# Reshaping a minibinder against a MobA-like NTP transferase domain

Target, a MobA-like NTP transferase domain-containing protein from Alphaproteobacteria: MSALILLLAAGTSTRMRGTDKLLEPVDNQPLLRLMAERCIKAGETRIILGPDQARRHAALADLDAHIVEAEGEDGMAASIRAGVKEVKTRSVMIVLADMPEITASDLHLLLSLHAQGLSPIIQAATHDGTPGQPVVFAAKYLKKLAALQGDEGAKSILTAHRHDVVRIPLQGDRATLDLDTPEAWAAWRASR

Starting minibinder, 64 residues: QAIFLRFDDNDEFLKGLARHFFEYNDDLSDEEIIERAKAIAKAVGIEFDFDLEDIKIIREEFKQ

The target site combines a helical stretch from Ser105 to Gln116, a strand from Val166 to Pro169, and loop residues including Leu118, His127 and Gln171. The binder faces it with its N-terminal loop and first two helices.

All structures and binding changes described here are computational predictions, not observations. Each candidate is made from the best design so far, called the parent, and compared with it. Residues belong to the binder unless assigned to the target.

## The first helix and the target's helical face

The first candidate combines p.Phe7Leu and p.His20Ala. Phe7, in the N-terminal loop, rests against target Leu118. His20, in the first helix, hydrogen-bonds to target Ser105 and His108 and also lies against target Leu109. Versus the parent, this variant is predicted to be the weaker binder. It cannot be placed reliably on the target. Alanine lacks histidine's ring and polar nitrogens, but either change could be responsible.

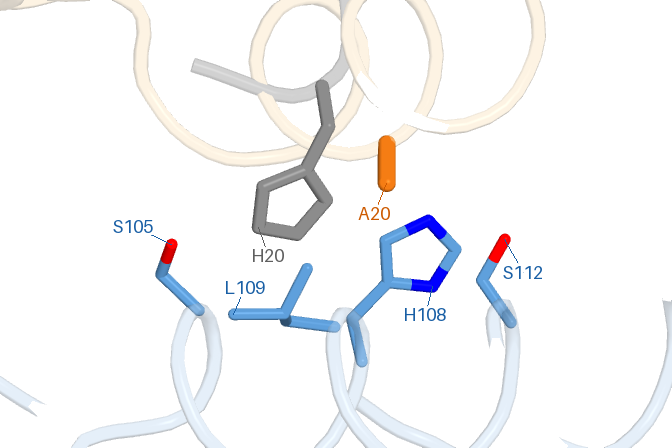
The p.His20Ala change near target Ser105, His108 and Leu109, with the old side chain gray, the new one orange and target residues blue. In every panel, a dashed line is a polar contact in that particular model; the text counts only contacts that most of the models share.

Next, p.Tyr24Asp replaces a first-helix ring that lies against target Ser105 and His108. The predicted outcome is a loss of affinity. No dependable binding position emerges, plausibly because a short carboxylate cannot cover the surface that tyrosine does.

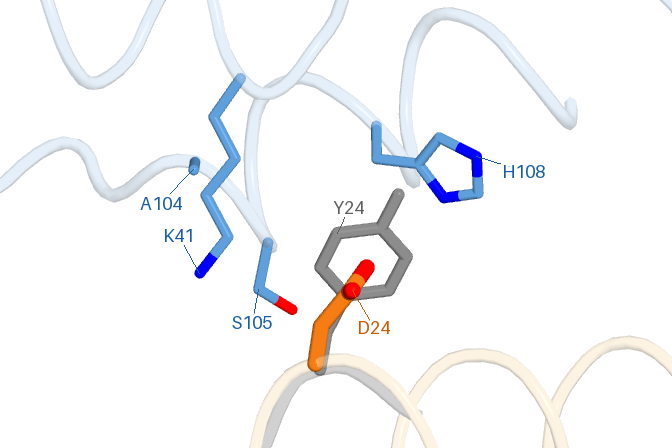
The p.Tyr24Asp change with target Ala104, Ser105 and His108.

Another candidate carries p.Ile3Asn, p.Leu17Ile and p.Tyr24Thr. Ile3, in the loop, has no stable contact, Leu17 in the first helix grazes target Leu109, and Tyr24 sits as before. The variant shows reduced binding in the model, and its placement is uncertain. Losing the tyrosine ring again is a reasonable suspect, although the other changes may contribute.

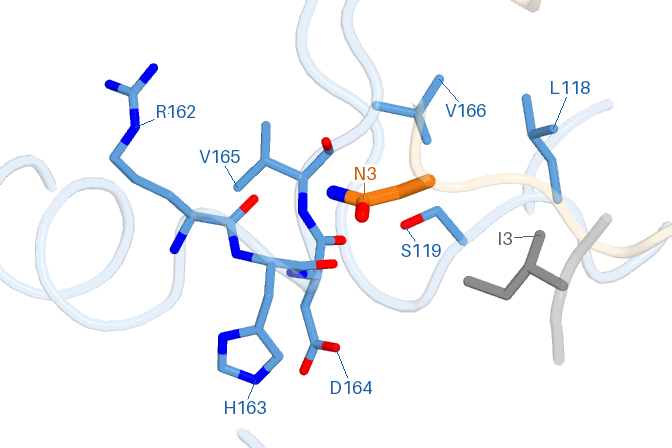
The p.Ile3Asn change, overlaid on the parent's pose, near target Leu118, Ser119 and Arg162 through Val166.

## The second helix and the neighboring loop

In the second helix, p.Ile40Glu alters a residue that leans on target Leu109. Relative to the parent, it is expected to bind worse. The model finds no convincing arrangement for the complex. A charge is probably costly among these nonpolar side chains, which cannot replace the water it sheds.

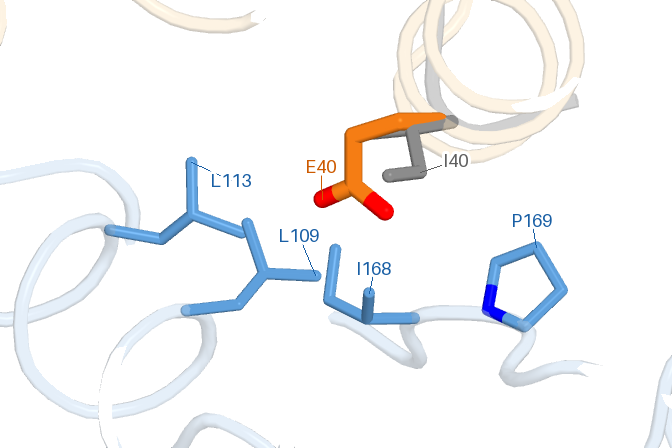
The p.Ile40Glu change, overlaid on the parent's pose, with target Leu109, Leu113, Ile168 and Pro169.

The loop changes p.Ile3Gln and p.Arg6Ala come together. Ile3 has no lasting contact, while Arg6 lies against target Gln116 and hydrogen-bonds to its backbone. Edited this way, the binder is predicted to bind less strongly, and its position is unresolved. Losing arginine's contacts may matter in this parent, but the two changes cannot be separated.

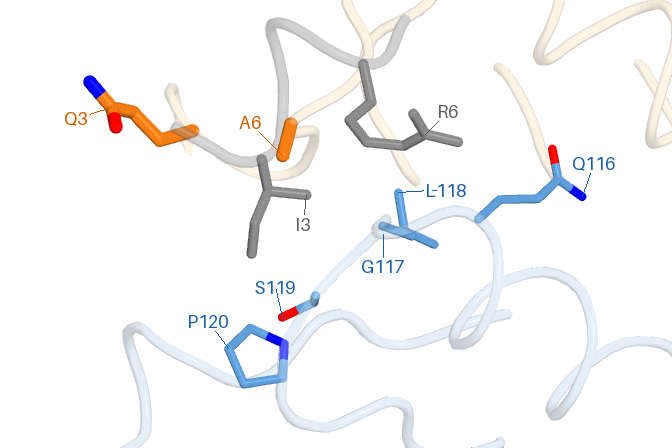
The p.Arg6Ala and p.Ile3Gln changes beside target Gln116 through Pro120.

The p.Val44Phe change enlarges a second-helix residue that touches target Leu118. With it in place, the target is predicted to be engaged worse than by the parent. There is no trustworthy pose to inspect, but the ring may be too bulky for valine's space.

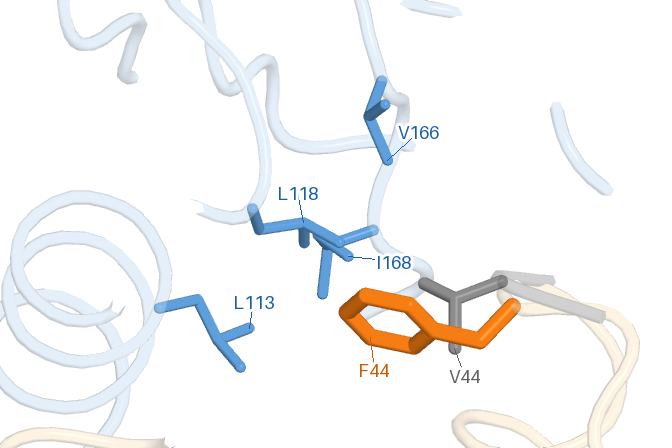
The p.Val44Phe change, overlaid on the parent's pose, with target Leu113, Leu118, Val166 and Ile168.

Earlier in that helix, p.Arg36Gln replaces a residue that contacts target Gln171 and lies near the positive charge of target Arg174. Versus the parent, this variant is predicted to be a far stronger binder. Gln36 hydrogen-bonds to target His127 and the backbone of target Pro169, and Ile40 gains contact with that proline. A neutral side chain likely relieves charge repulsion while still suiting polar neighbors. This candidate becomes the parent.

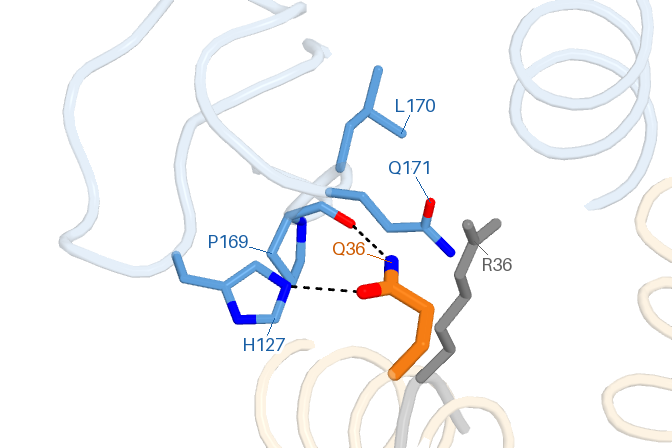
The p.Arg36Gln change with target His127, Pro169, Leu170 and Gln171.

## The N-terminal loop and the rim of the site

The p.Ile3Arg change puts a charge on a loop position with no stable target contact. The predicted outcome is essentially no change in affinity. Arg3 only brushes target Leu118, suggesting that this side chain contributes little. The parent stays.

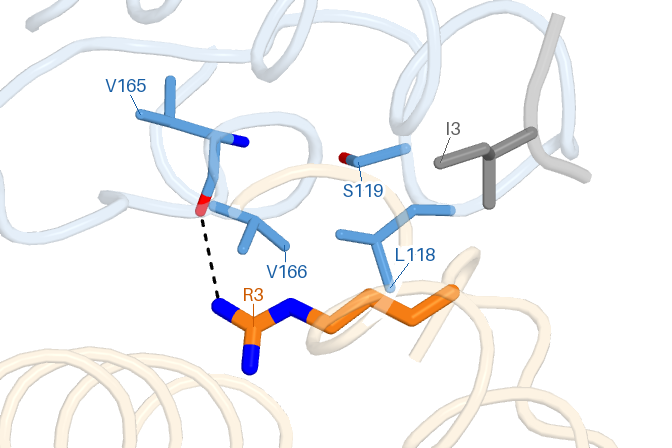
The p.Ile3Arg change, with the parent overlaid on the new pose, near target Leu118, Ser119, Val165 and Val166.

Nearby, p.Leu5Tyr replaces another loop residue without a lasting contact. The variant shows improved binding in the model. Tyr5 settles against target Leu113, and the backbones of both Tyr5 and Ile3 hydrogen-bond to target Gln116. Phe7 gains contact with target Gly117 and Ala39 with target His127, while Val44 leaves target Leu118. The larger ring may anchor the loop along the target helix. The change is kept.

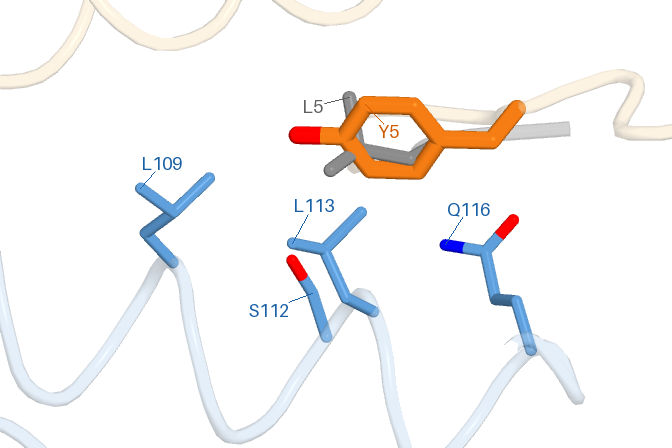
The p.Leu5Tyr change with target Leu109, Ser112, Leu113 and Gln116.

The p.Tyr24Asn change revisits the ring lying against target Ser105 and His108. Relative to the parent, it is expected to bind worse. Asn24 touches the serine and forms a backbone hydrogen bond to it, but no longer reaches target His108. Asn25 also loses its hydrogen bond to target Ser105, and added contacts from His20 and Val44 evidently do not compensate. Together with aspartate and threonine, this suggests that position 24 needs a broad side chain.

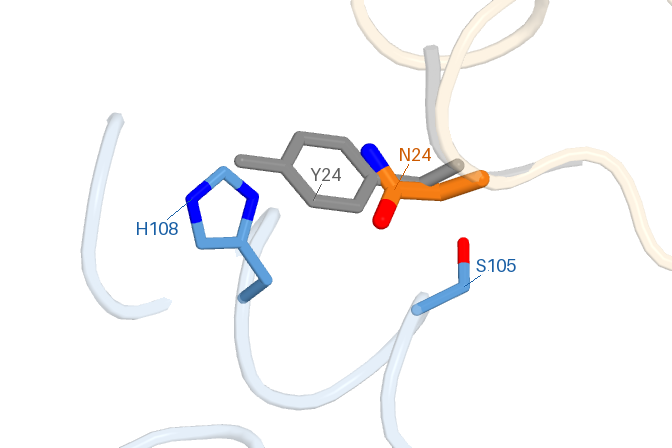
The p.Tyr24Asn change with target Ser105 and His108.

The next candidate pairs p.Arg6Asp with p.Ala39Asn. In this parent Arg6 has no steady contact, while Ala39, in the second helix, touches target His127 and Pro169. So edited, the binder is predicted to bind more strongly. Asp6 remains unengaged. Asn39 stays against the proline and hydrogen-bonds to the backbone of target His127, as Gln36 loses its bond to that residue. The new amide may help, but neither change is tested alone. Both carry forward.

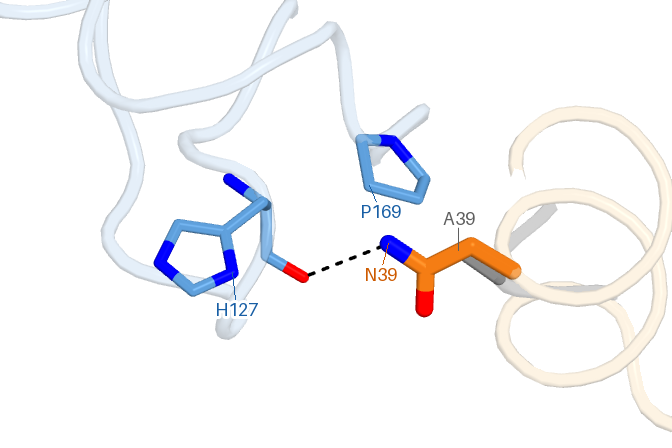
The p.Ala39Asn change with target His127 and Pro169.

Then come p.Asn25Glu, p.Ala37Val and p.Lys63Asn. Asn25, in the loop after the first helix, hydrogen-bonds to target Ser105. Ala37 in the second helix and Lys63 in the third have no stable target contacts. With these changes, the target is predicted to be engaged better than by the parent. Glu25 keeps the hydrogen bond and adds packing against the serine, while Val37 and Asn63 stay unengaged. However, Glu25 lies near the like charge of target Asp106, and Asn39 loses its bond to target His127, so the contacts do not clearly explain the gain. All three changes are kept.

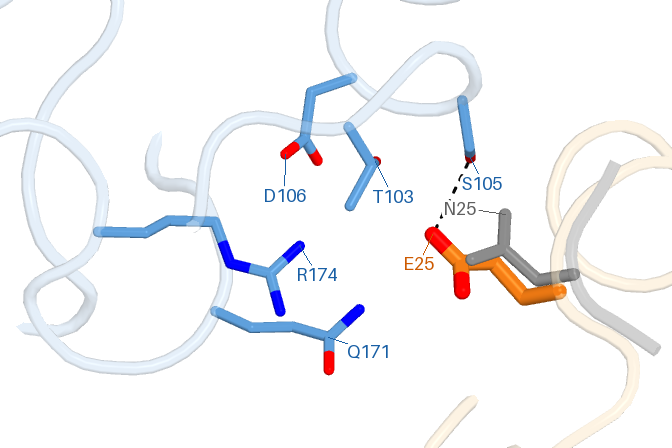
The p.Asn25Glu change with target Thr103, Ser105, Asp106, Gln171 and Arg174.

## Around the target's leucines

In the first helix, p.Phe21Ser shrinks a residue that only grazes target Leu109. Versus the parent, this variant is predicted to be a much weaker binder. Ser21 makes no steady contact, and the binder shifts. Tyr5 leaves target Leu113, and both Ile3 and Tyr5 lose their backbone bonds to target Gln116, although Tyr5, His20 and Val44 find other contacts. Phe21 probably supports the shape that presents other residues, so a faint contact does not make a residue dispensable.

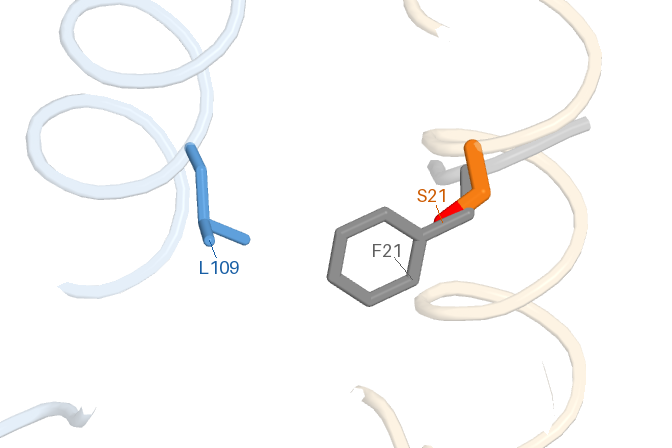
The p.Phe21Ser change with target Leu109.

The p.Phe7Lys change replaces a loop ring that now spans target Leu113, Gln116, Gly117 and Leu118. The predicted outcome is a loss of affinity. Lys7 has no stable contact and Tyr5 slips off target Leu113, though Val44 regains target Leu118. A flexible, charged chain seems a poor cover for this largely nonpolar patch.

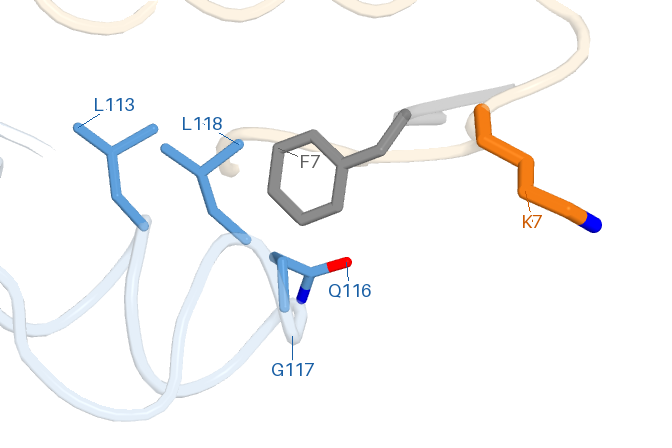
The p.Phe7Lys change with target Leu113, Gln116, Gly117 and Leu118.

## Polar positions at the periphery

The p.Gln36His change alters a second-helix residue now resting against target Gln171. The variant shows about the same binding in the model. His36 keeps that contact, while Leu28 loses its own with the same target residue. Histidine is mostly uncharged, which supports the idea that removing arginine's charge matters more than any particular hydrogen bond. The parent keeps glutamine.

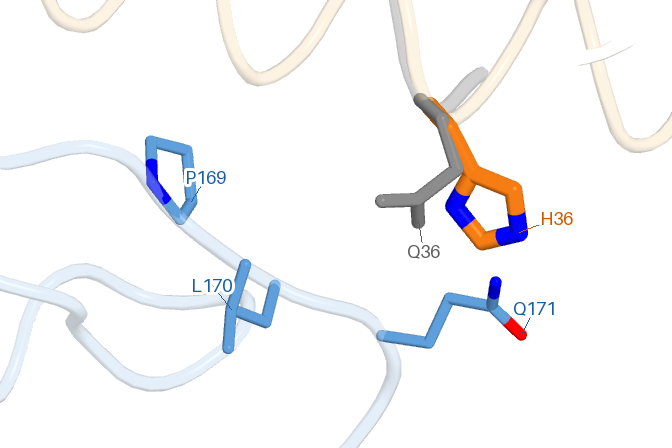
The p.Gln36His change with target Pro169, Leu170 and Gln171.

At the N-terminus, p.Ala2Arg replaces a residue with no lasting target contact. Relative to the parent, it is expected to bind about the same. Arg2 is also unengaged. Tyr5 adds contacts with target Ser112 and Gln116, and Asn39 regains its bond to target His127, without apparent benefit. The change is not kept.

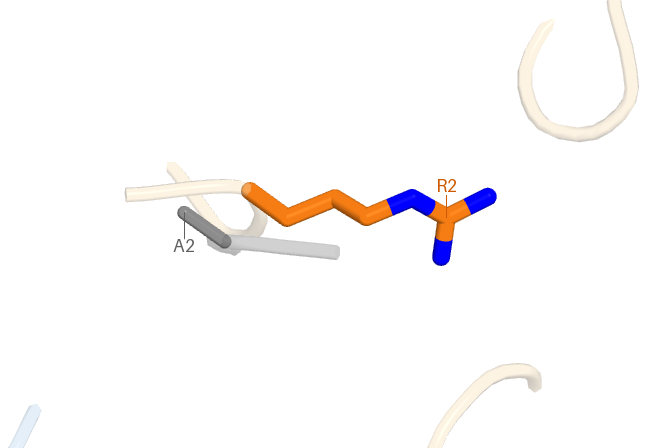
The p.Ala2Arg change, with no target residue close enough to be drawn.

In the second helix, p.Lys42Tyr replaces a residue that makes no steady contact with the target. Edited this way, the binder is predicted to bind about as strongly. Tyr42 finds no partner either, presumably because it is too far from the target. The parent stays.

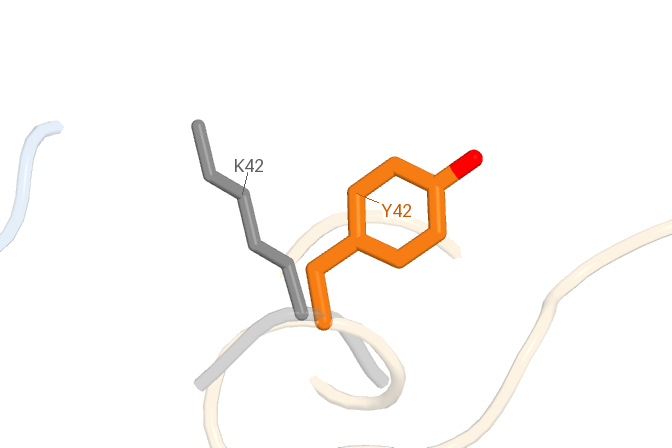
The p.Lys42Tyr change, with no target residue near enough to be drawn.

## The interface as a whole

The best design carries p.Leu5Tyr, p.Arg6Asp, p.Asn25Glu, p.Arg36Gln, p.Ala37Val, p.Ala39Asn and p.Lys63Asn. It is predicted to bind far better than the starting design, and its interface is modelled with confidence.

Its sequence: QAIFYDFDDNDEFLKGLARHFFEYEDDLSDEEIIEQVKNIAKAVGIEFDFDLEDIKIIREEFNQ

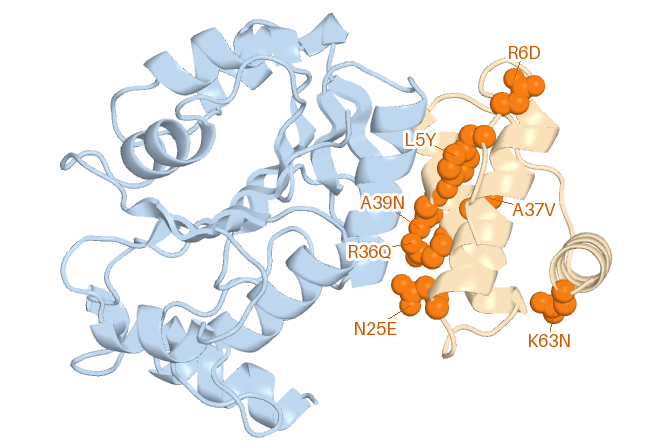
The final complex, with the target pale blue, the binder pale orange and side chains that differ from the start as orange spheres.

The predictions favor aromatic cover for the target's helical face and adjoining loop. Tyr5, Phe7 and Phe13 gather at target Leu113, with Phe7 extending to target Leu118 and the loop backbone bonding to target Gln116. His20 and Tyr24 cover target Ser105 and His108, with Glu25 alongside and Phe21 likely supporting the arrangement.

At the target's strand and following loop, they favor nonpolar Ile40 against target Ile168 and Pro169, with Asn39 and Ala43 also meeting the proline. Position 36 suits a neutral polar side chain, glutamine or histidine, against target Gln171.

They disfavor arginine at 36, glutamate at 40, lysine at 7, a bulky ring at 44, and small polar residues at 21 or 24. The side chains tried alone at 2, 3 and 42 make little predicted difference.